A phenylalanine juts from one helix of the target, an RNA polymerase sigma factor, beside a glycine and one turn from a leucine, with charged residues nearby. The designs aimed at this protein were variants of a 77-residue minibinder with three helices. Every structure was predicted, and every effect came from a computed assessment of the interface rather than a measurement.

Target sequence: MMETRACMEPKTRSDEEPADDTLAERASVGDREAFAMLVERHYAFIHRVAWKWCRDRSAAEDIAQNVCLRLGFAIRKWRNESAFRTWLYRITINAAHDHARFIAREMRKVEALAVHATALGEDMASYKPSHSDYVWDAVRTLPDKQRDAVLLVYGEELSHADAAAVMGCAESTVSYHLHTARKRLETLLRGSGEEQ

Starting binder: MLRGLSPAELQEMAARIADAWAAVKGLSAPERSRELRRLMVEIVREFLPDLDAEDYVSFLLDAGDRRRERRQRRRGR

Co-folded model of the target and the binder:
Amino acid sequence: MMETRACMEPKTRSDEEPADDTLAERASVGDREAFAMLVERHYAFIHRVAWKWCRDRSAAEDIAQNVCLRLGFAIRKWRNESAFRTWLYRITINAAHDHARFIAREMRKVEALAVHATALGEDMASYKPSHSDYVWDAVRTLPDKQRDAVLLVYGEELSHADAAAVMGCAESTVSYHLHTARKRLETLLRGSGEEQ
Amino acid sequence: MLRGLSPAELQEMAARIADAWAAVKGLSAPERSRELRRLMVEIVREFLPDLDAEDYVSFLLDAGDRRRERRQRRRGR
């Protein structure tokens, strides 16, 4: 009656798997198996971060795949100067920023053909926030540095120190961006958005 | 855009890019840049034929250039 299945499963997983930094070091010198293990292990993390930055499921998948491709050449530059997850955050956030610029470029090409009005608030009015989405939608309109700081500290629940490591700046710079973002969000959510 | 790649295809494509980087490492800087771009364009055309490969490779490579541009702006001040 003692089926020991439960005791064979979850607890041994992390003990038997190489650490991220070990895999990254091996991958940085051409170990294809280590690279594949990193990609497989971290795909869900990359996708989740991408989704938080773009709020679009299709774009998040594109960004996540783009990150995996960027890792192909970026891993050769891995110098173990930060935790792998910190470095991966940086690559993913940069890919999200770049994706937005890429899409904007492609849309301008389509608009040149279609000759139609800019999709101002392309239904921002129809984007009636459902509760918590309202605040996060406002966050996504912030300038890049302010948005990144807010999403890292409050969306990913990183400490200011960890967010600073991701952003490549001092802790005081993170605090400055959070302060500035808070003031801007207070204006957006209270001043012009109150009539909603 | 990148839709349609299986996890296995994505891993293979990424590994191919890593190999391209390794293959050009011994070249002089101008040759390395040109050869790396050529190899990456080949890889993108093979795995993502619906994309403009030249444009997409430029997009992939420009992240480092943006960091360099920020440093230049700071030095110029």

Each variant was built on, and compared with, the best design so far, called the template.

The first substitution was F59N, in binder helix 3. The starting design could not be placed reliably on the target, so F59 had no assignable contacts. The F59N variant lost predicted affinity and was set aside. Its placement was also uncertain, leaving no structural explanation for the cost of trading an aromatic ring for a small amide.

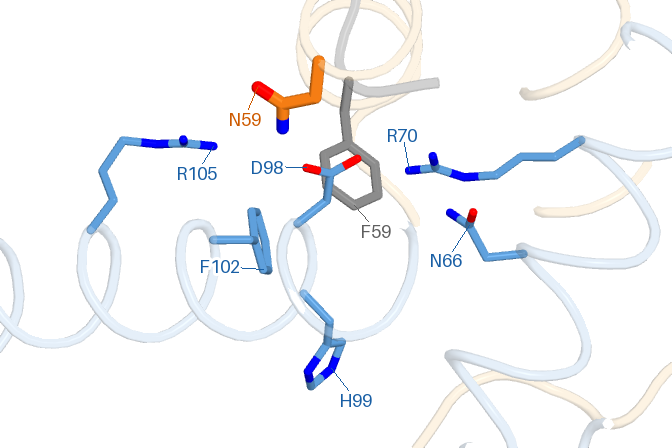
F59N with target N66, R70, D98, H99, F102 and R105; close-ups show the old side chain in gray, the new in orange and target residues in blue. The close-ups each come from a single predicted structure, whose polar contacts are dashed; the discussion ignores those that don't recur across predictions.

Next came F59E with A63E, two helix 3 positions without dependable contacts. The prediction was reduced binding, so the template stayed. The variant still had no settled orientation, and the loss could not be assigned to either glutamate.

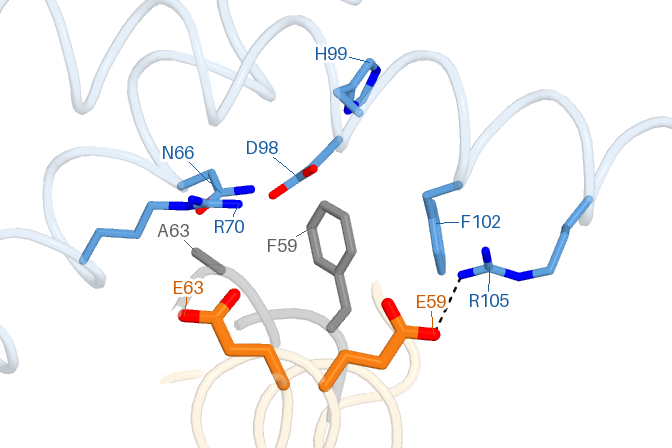
F59E and A63E with target N66, R70, D98, H99, F102 and R105.

G4R, in the binder's opening loop, was paired with Q11K in helix 1, again with no earlier contacts to go on. Predicted binding was sharply up, and this variant became the template. The binder now had a defined position: R4 formed a salt bridge with target E61, while K11 lay against target A36 and paired with E40. Matching these acidic residues plausibly helped orient it, though this variant could not divide the credit.

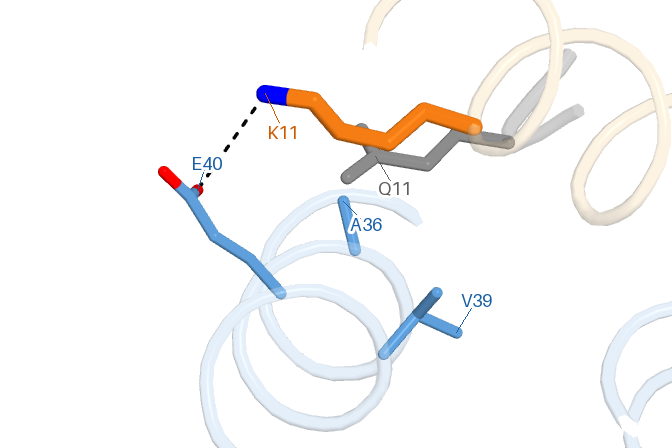
Q11K with target A36, V39 and E40.

K11N then replaced the lysine that touched target A36 and E40. This binder was a weaker predicted hit than the template, so K11 stayed. Asparagine still met A36 but lost the salt bridge, and packing of binder M13 on target C68 and binder F59 on target R101 also disappeared. Position 11 probably needed a long, positive side chain to engage E40.

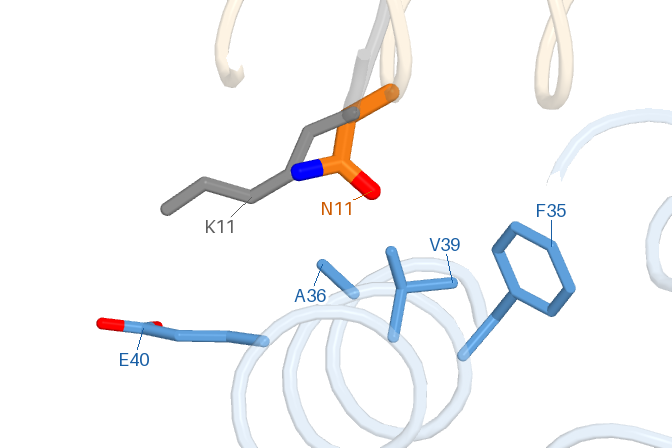
K11N with target F35, A36, V39 and E40.

L2R and M40F came together. In the loop, L2 had rested against target D62 and hydrogen-bonded to it through the backbone, while M40 in helix 2 touched target F73. With both in place, the binder was predicted to underperform the template, and neither was kept. R2 made a salt bridge with D62 and F40 still met F73, but the loop lost its backbone hydrogen bonds to target D62 and Q65. That loss may have outweighed new packing elsewhere, and either substitution could have caused it.

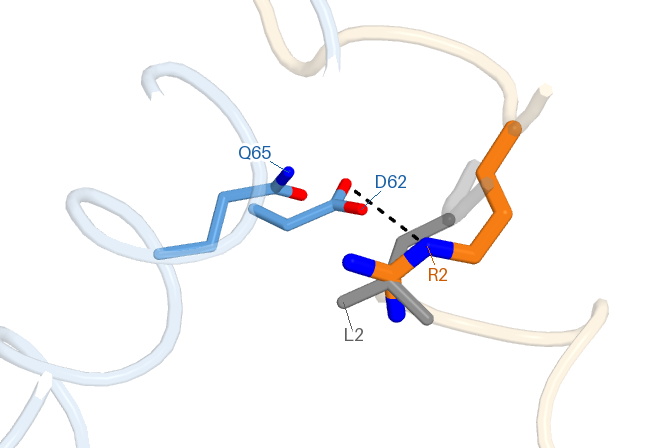
L2R with target D62 and Q65.

R3Q altered a loop residue whose backbone hydrogen-bonded to target Q65. The variant lost affinity in the prediction and was dropped. Glutamine preserved that bond, so the contacts did not explain the decline.

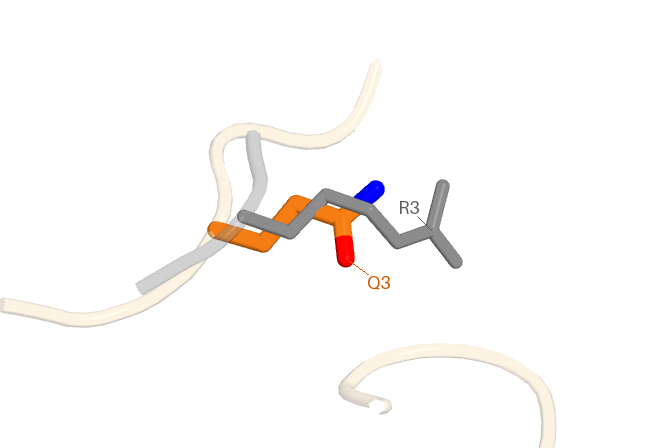
R3Q, with no target residue near enough to be drawn.

Attention then moved to W21A in helix 1, where tryptophan had leaned on target F73 and R76. The prediction was greatly enhanced binding, and the variant became the template. Alanine touched the same residues, but the binder shifted: its L10 and Y56 reached target L69, and its A18 met target G72. Some contacts went, including binder K11 with target A36. The bulky indole had probably kept the helix from settling against this patch, where glycine's lack of a side chain allows a close approach.

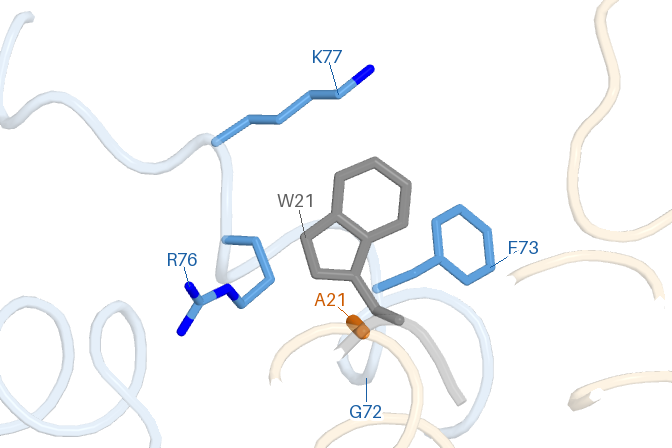
W21A with target G72, F73, R76 and K77.

R68Y changed a helix 3 arginine with no consistent partner on the target. Computed binding was flat, and the template stood. Tyrosine only grazed target R90 and N94, apparently too lightly to matter.

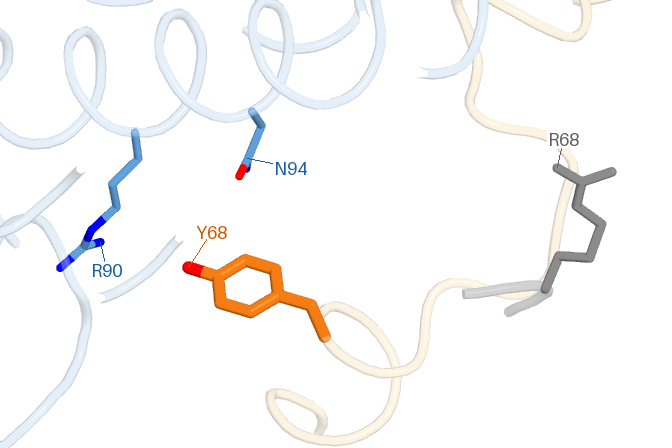
R68Y with target R90 and N94, the old binder superimposed on the new pose.

I17H replaced a helix 1 isoleucine nestled against target L69, G72 and F73. The result was a weaker predicted hit, so I17 was retained. Histidine hydrogen-bonded to the backbone of L69 but no longer reached F73. Elsewhere some contacts appeared, while binder L10 left target L69 and binder R4 lost target S58 and E61. A polar ring seemed to suit this nonpolar patch less well than a branched hydrocarbon.

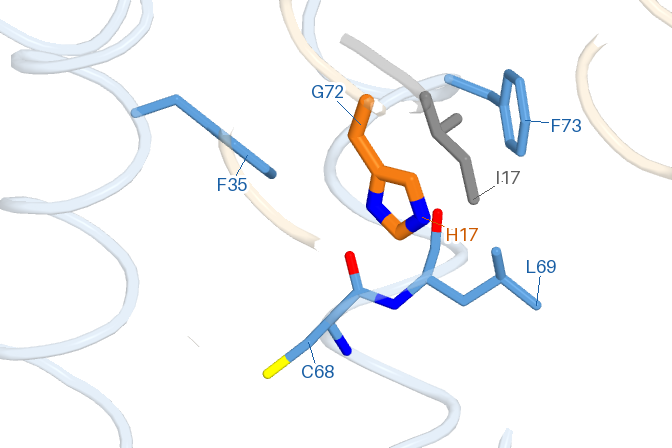
I17H with target F35, C68, L69, G72 and F73.

L2K was combined with L10F. Binder L2 had touched target D62, and L10 in helix 1 had fitted against target Q65, C68 and L69. With these in place, the modelled binder fell far short of the template and was discarded. K2 found no stable partner, F10 lost C68, and the loop gave up contacts with Q65 from binder R3 and L5. The larger ring may have pried the loop away, but the lysine could also have been responsible.

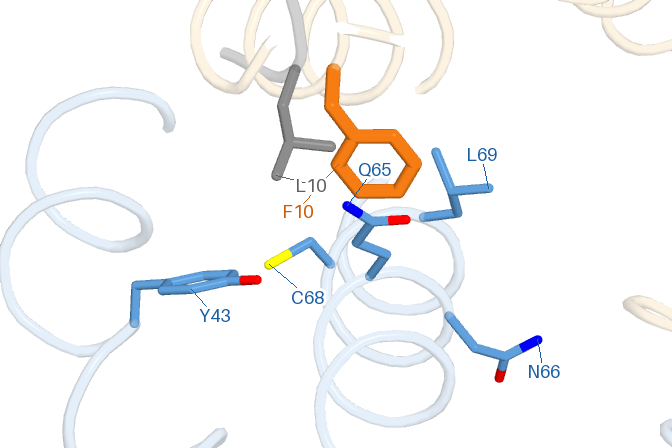
L10F with target Y43, Q65, N66, C68 and L69.

K25S and L48D followed. K25 in helix 1 had held its positive charge near target R76, whereas L48, in a loop, had no regular target contact. The variant gained predicted affinity and became the template. Serine just brushed R76, and D48 made no lasting contact. Binder M1 picked up target D62 and F102, although binder I17 lost target F73 and binder R4 lost target S58. Relief of charge repulsion was a likely reason, but a contribution from L48D could not be excluded.

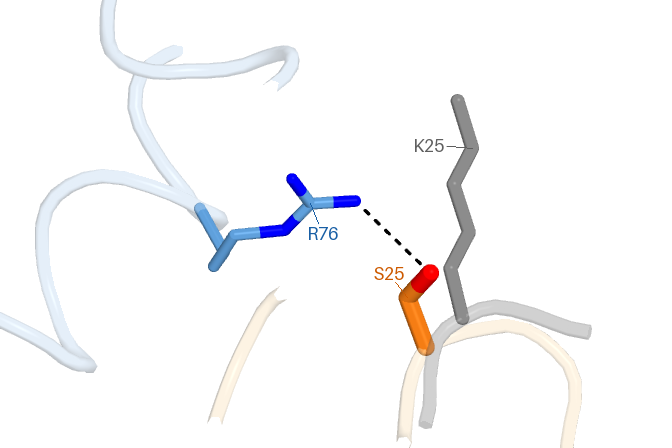
K25S with target R76.

Back in the opening loop, R4L and L5V replaced an arginine paired with target E61 and a leucine that met target Q65 through both side chain and backbone. The prediction showed essentially no effect on binding, and the template was kept. L4 lay against E61 without a salt bridge, and V5 held only the backbone hydrogen bond. The charge at position 4 therefore looked dispensable, at least in this combination.

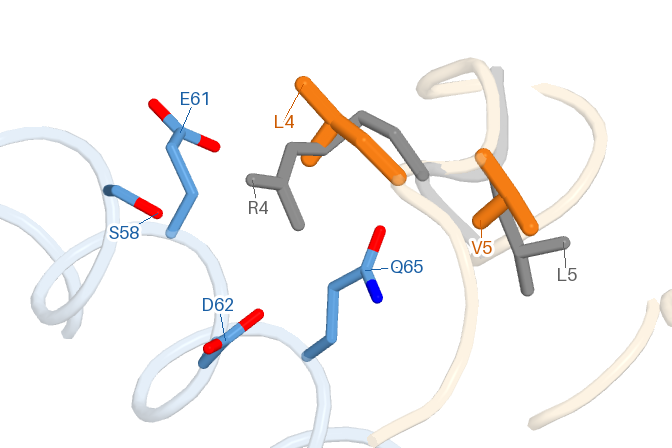
R4L and L5V with target S58, E61, D62 and Q65.

A15S added a hydroxyl to a helix 1 residue resting on target R32. Expected binding was level with the template, which stayed. Serine made the same contact, suggesting that either small side chain fitted.

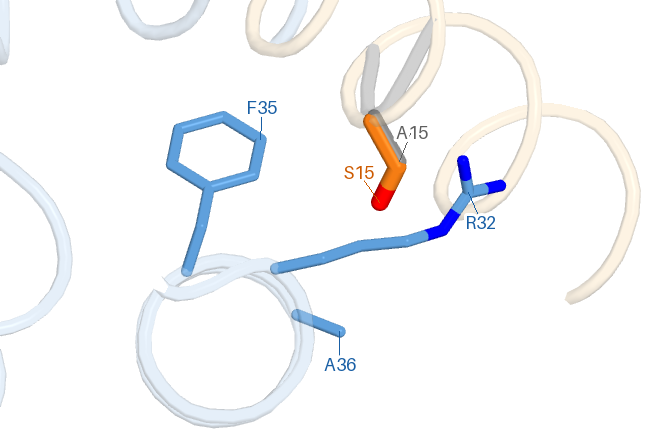
A15S with target R32, F35 and A36.

R3T returned to the arginine whose backbone bonded to target Q65. This binder was a comparable predicted hit and was not carried forward. The bond survived, as it had with glutamine on an earlier template, so the contacts did not reveal why only threonine was tolerated.

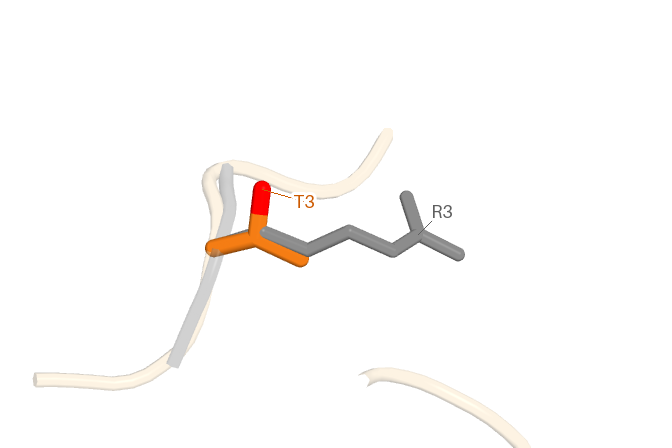
R3T, with no target residue within drawing distance.

L5F was paired with L61V. Binder L5 had contacted target Q65, and L61 in helix 3 had touched target F73. With both in place, the binder was computed to underperform the template. Both new residues kept those partners and hydrogen bonds appeared elsewhere, but binder L10 lost target Y43 and binder A14 lost target L69. Looser seating of helix 1 was a possible cause, attributable to neither substitution individually.

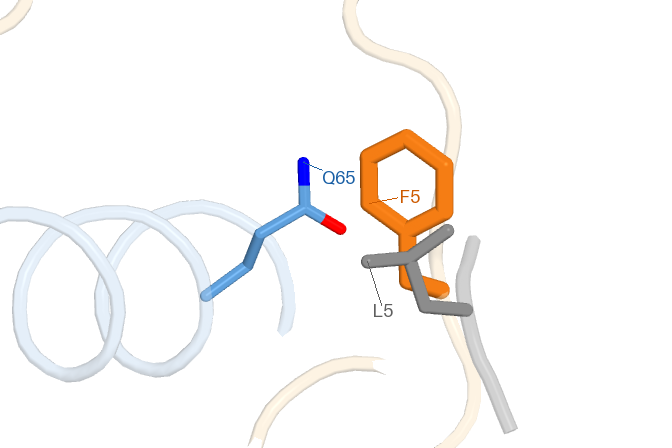
L5F with target Q65.

The best design overall carried G4R, Q11K, W21A, K25S and L48D. It had a confidently modelled interface and was predicted to bind far better than the start.

Its sequence: MLRRLSPAELKEMAARIADAAAAVSGLSAPERSRELRRLMVEIVREFDPDLDAEDYVSFLLDAGDRRRERRQRRRGR

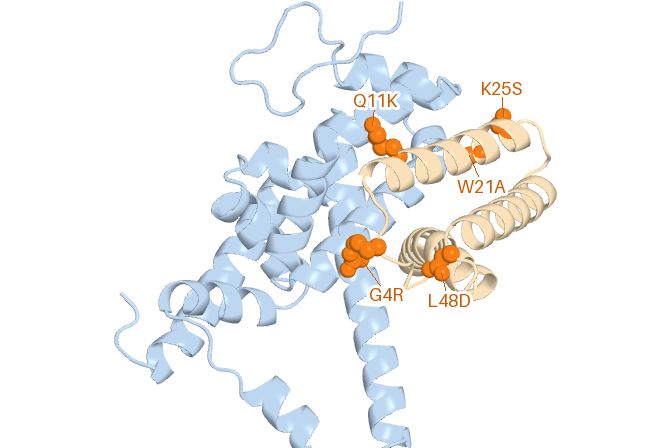
The whole final complex, with the target pale blue, the binder pale orange and side chains that differ from the start as orange spheres.

The predictions favored a binder whose helix 1 lay close against the target's nonpolar patch of F35, L69, G72 and F73. That meant aliphatic side chains at binder positions 10 and 17 and a small one at 21, with A14 and A18 filling in. Binder M40, Y56, L60 and L61 completed this packing, and F59 met target D98 and F102. Around the rim, the predictions favored lysine at 11 opposite target E40, a loop backbone bonded to target Q65, and probably a small neutral residue at 25. Binder E12 and D19 paired with target R32, and binder R67 with target D98, though these were never varied.

The clearest things to avoid were tryptophan's bulk at 21, a polar ring at 17 and a short neutral residue at 11. More tentatively, the predictions disfavored aromatic rings at 5 and 10, positive charge at 2 and 25, glutamine at 3 and polar replacements for F59.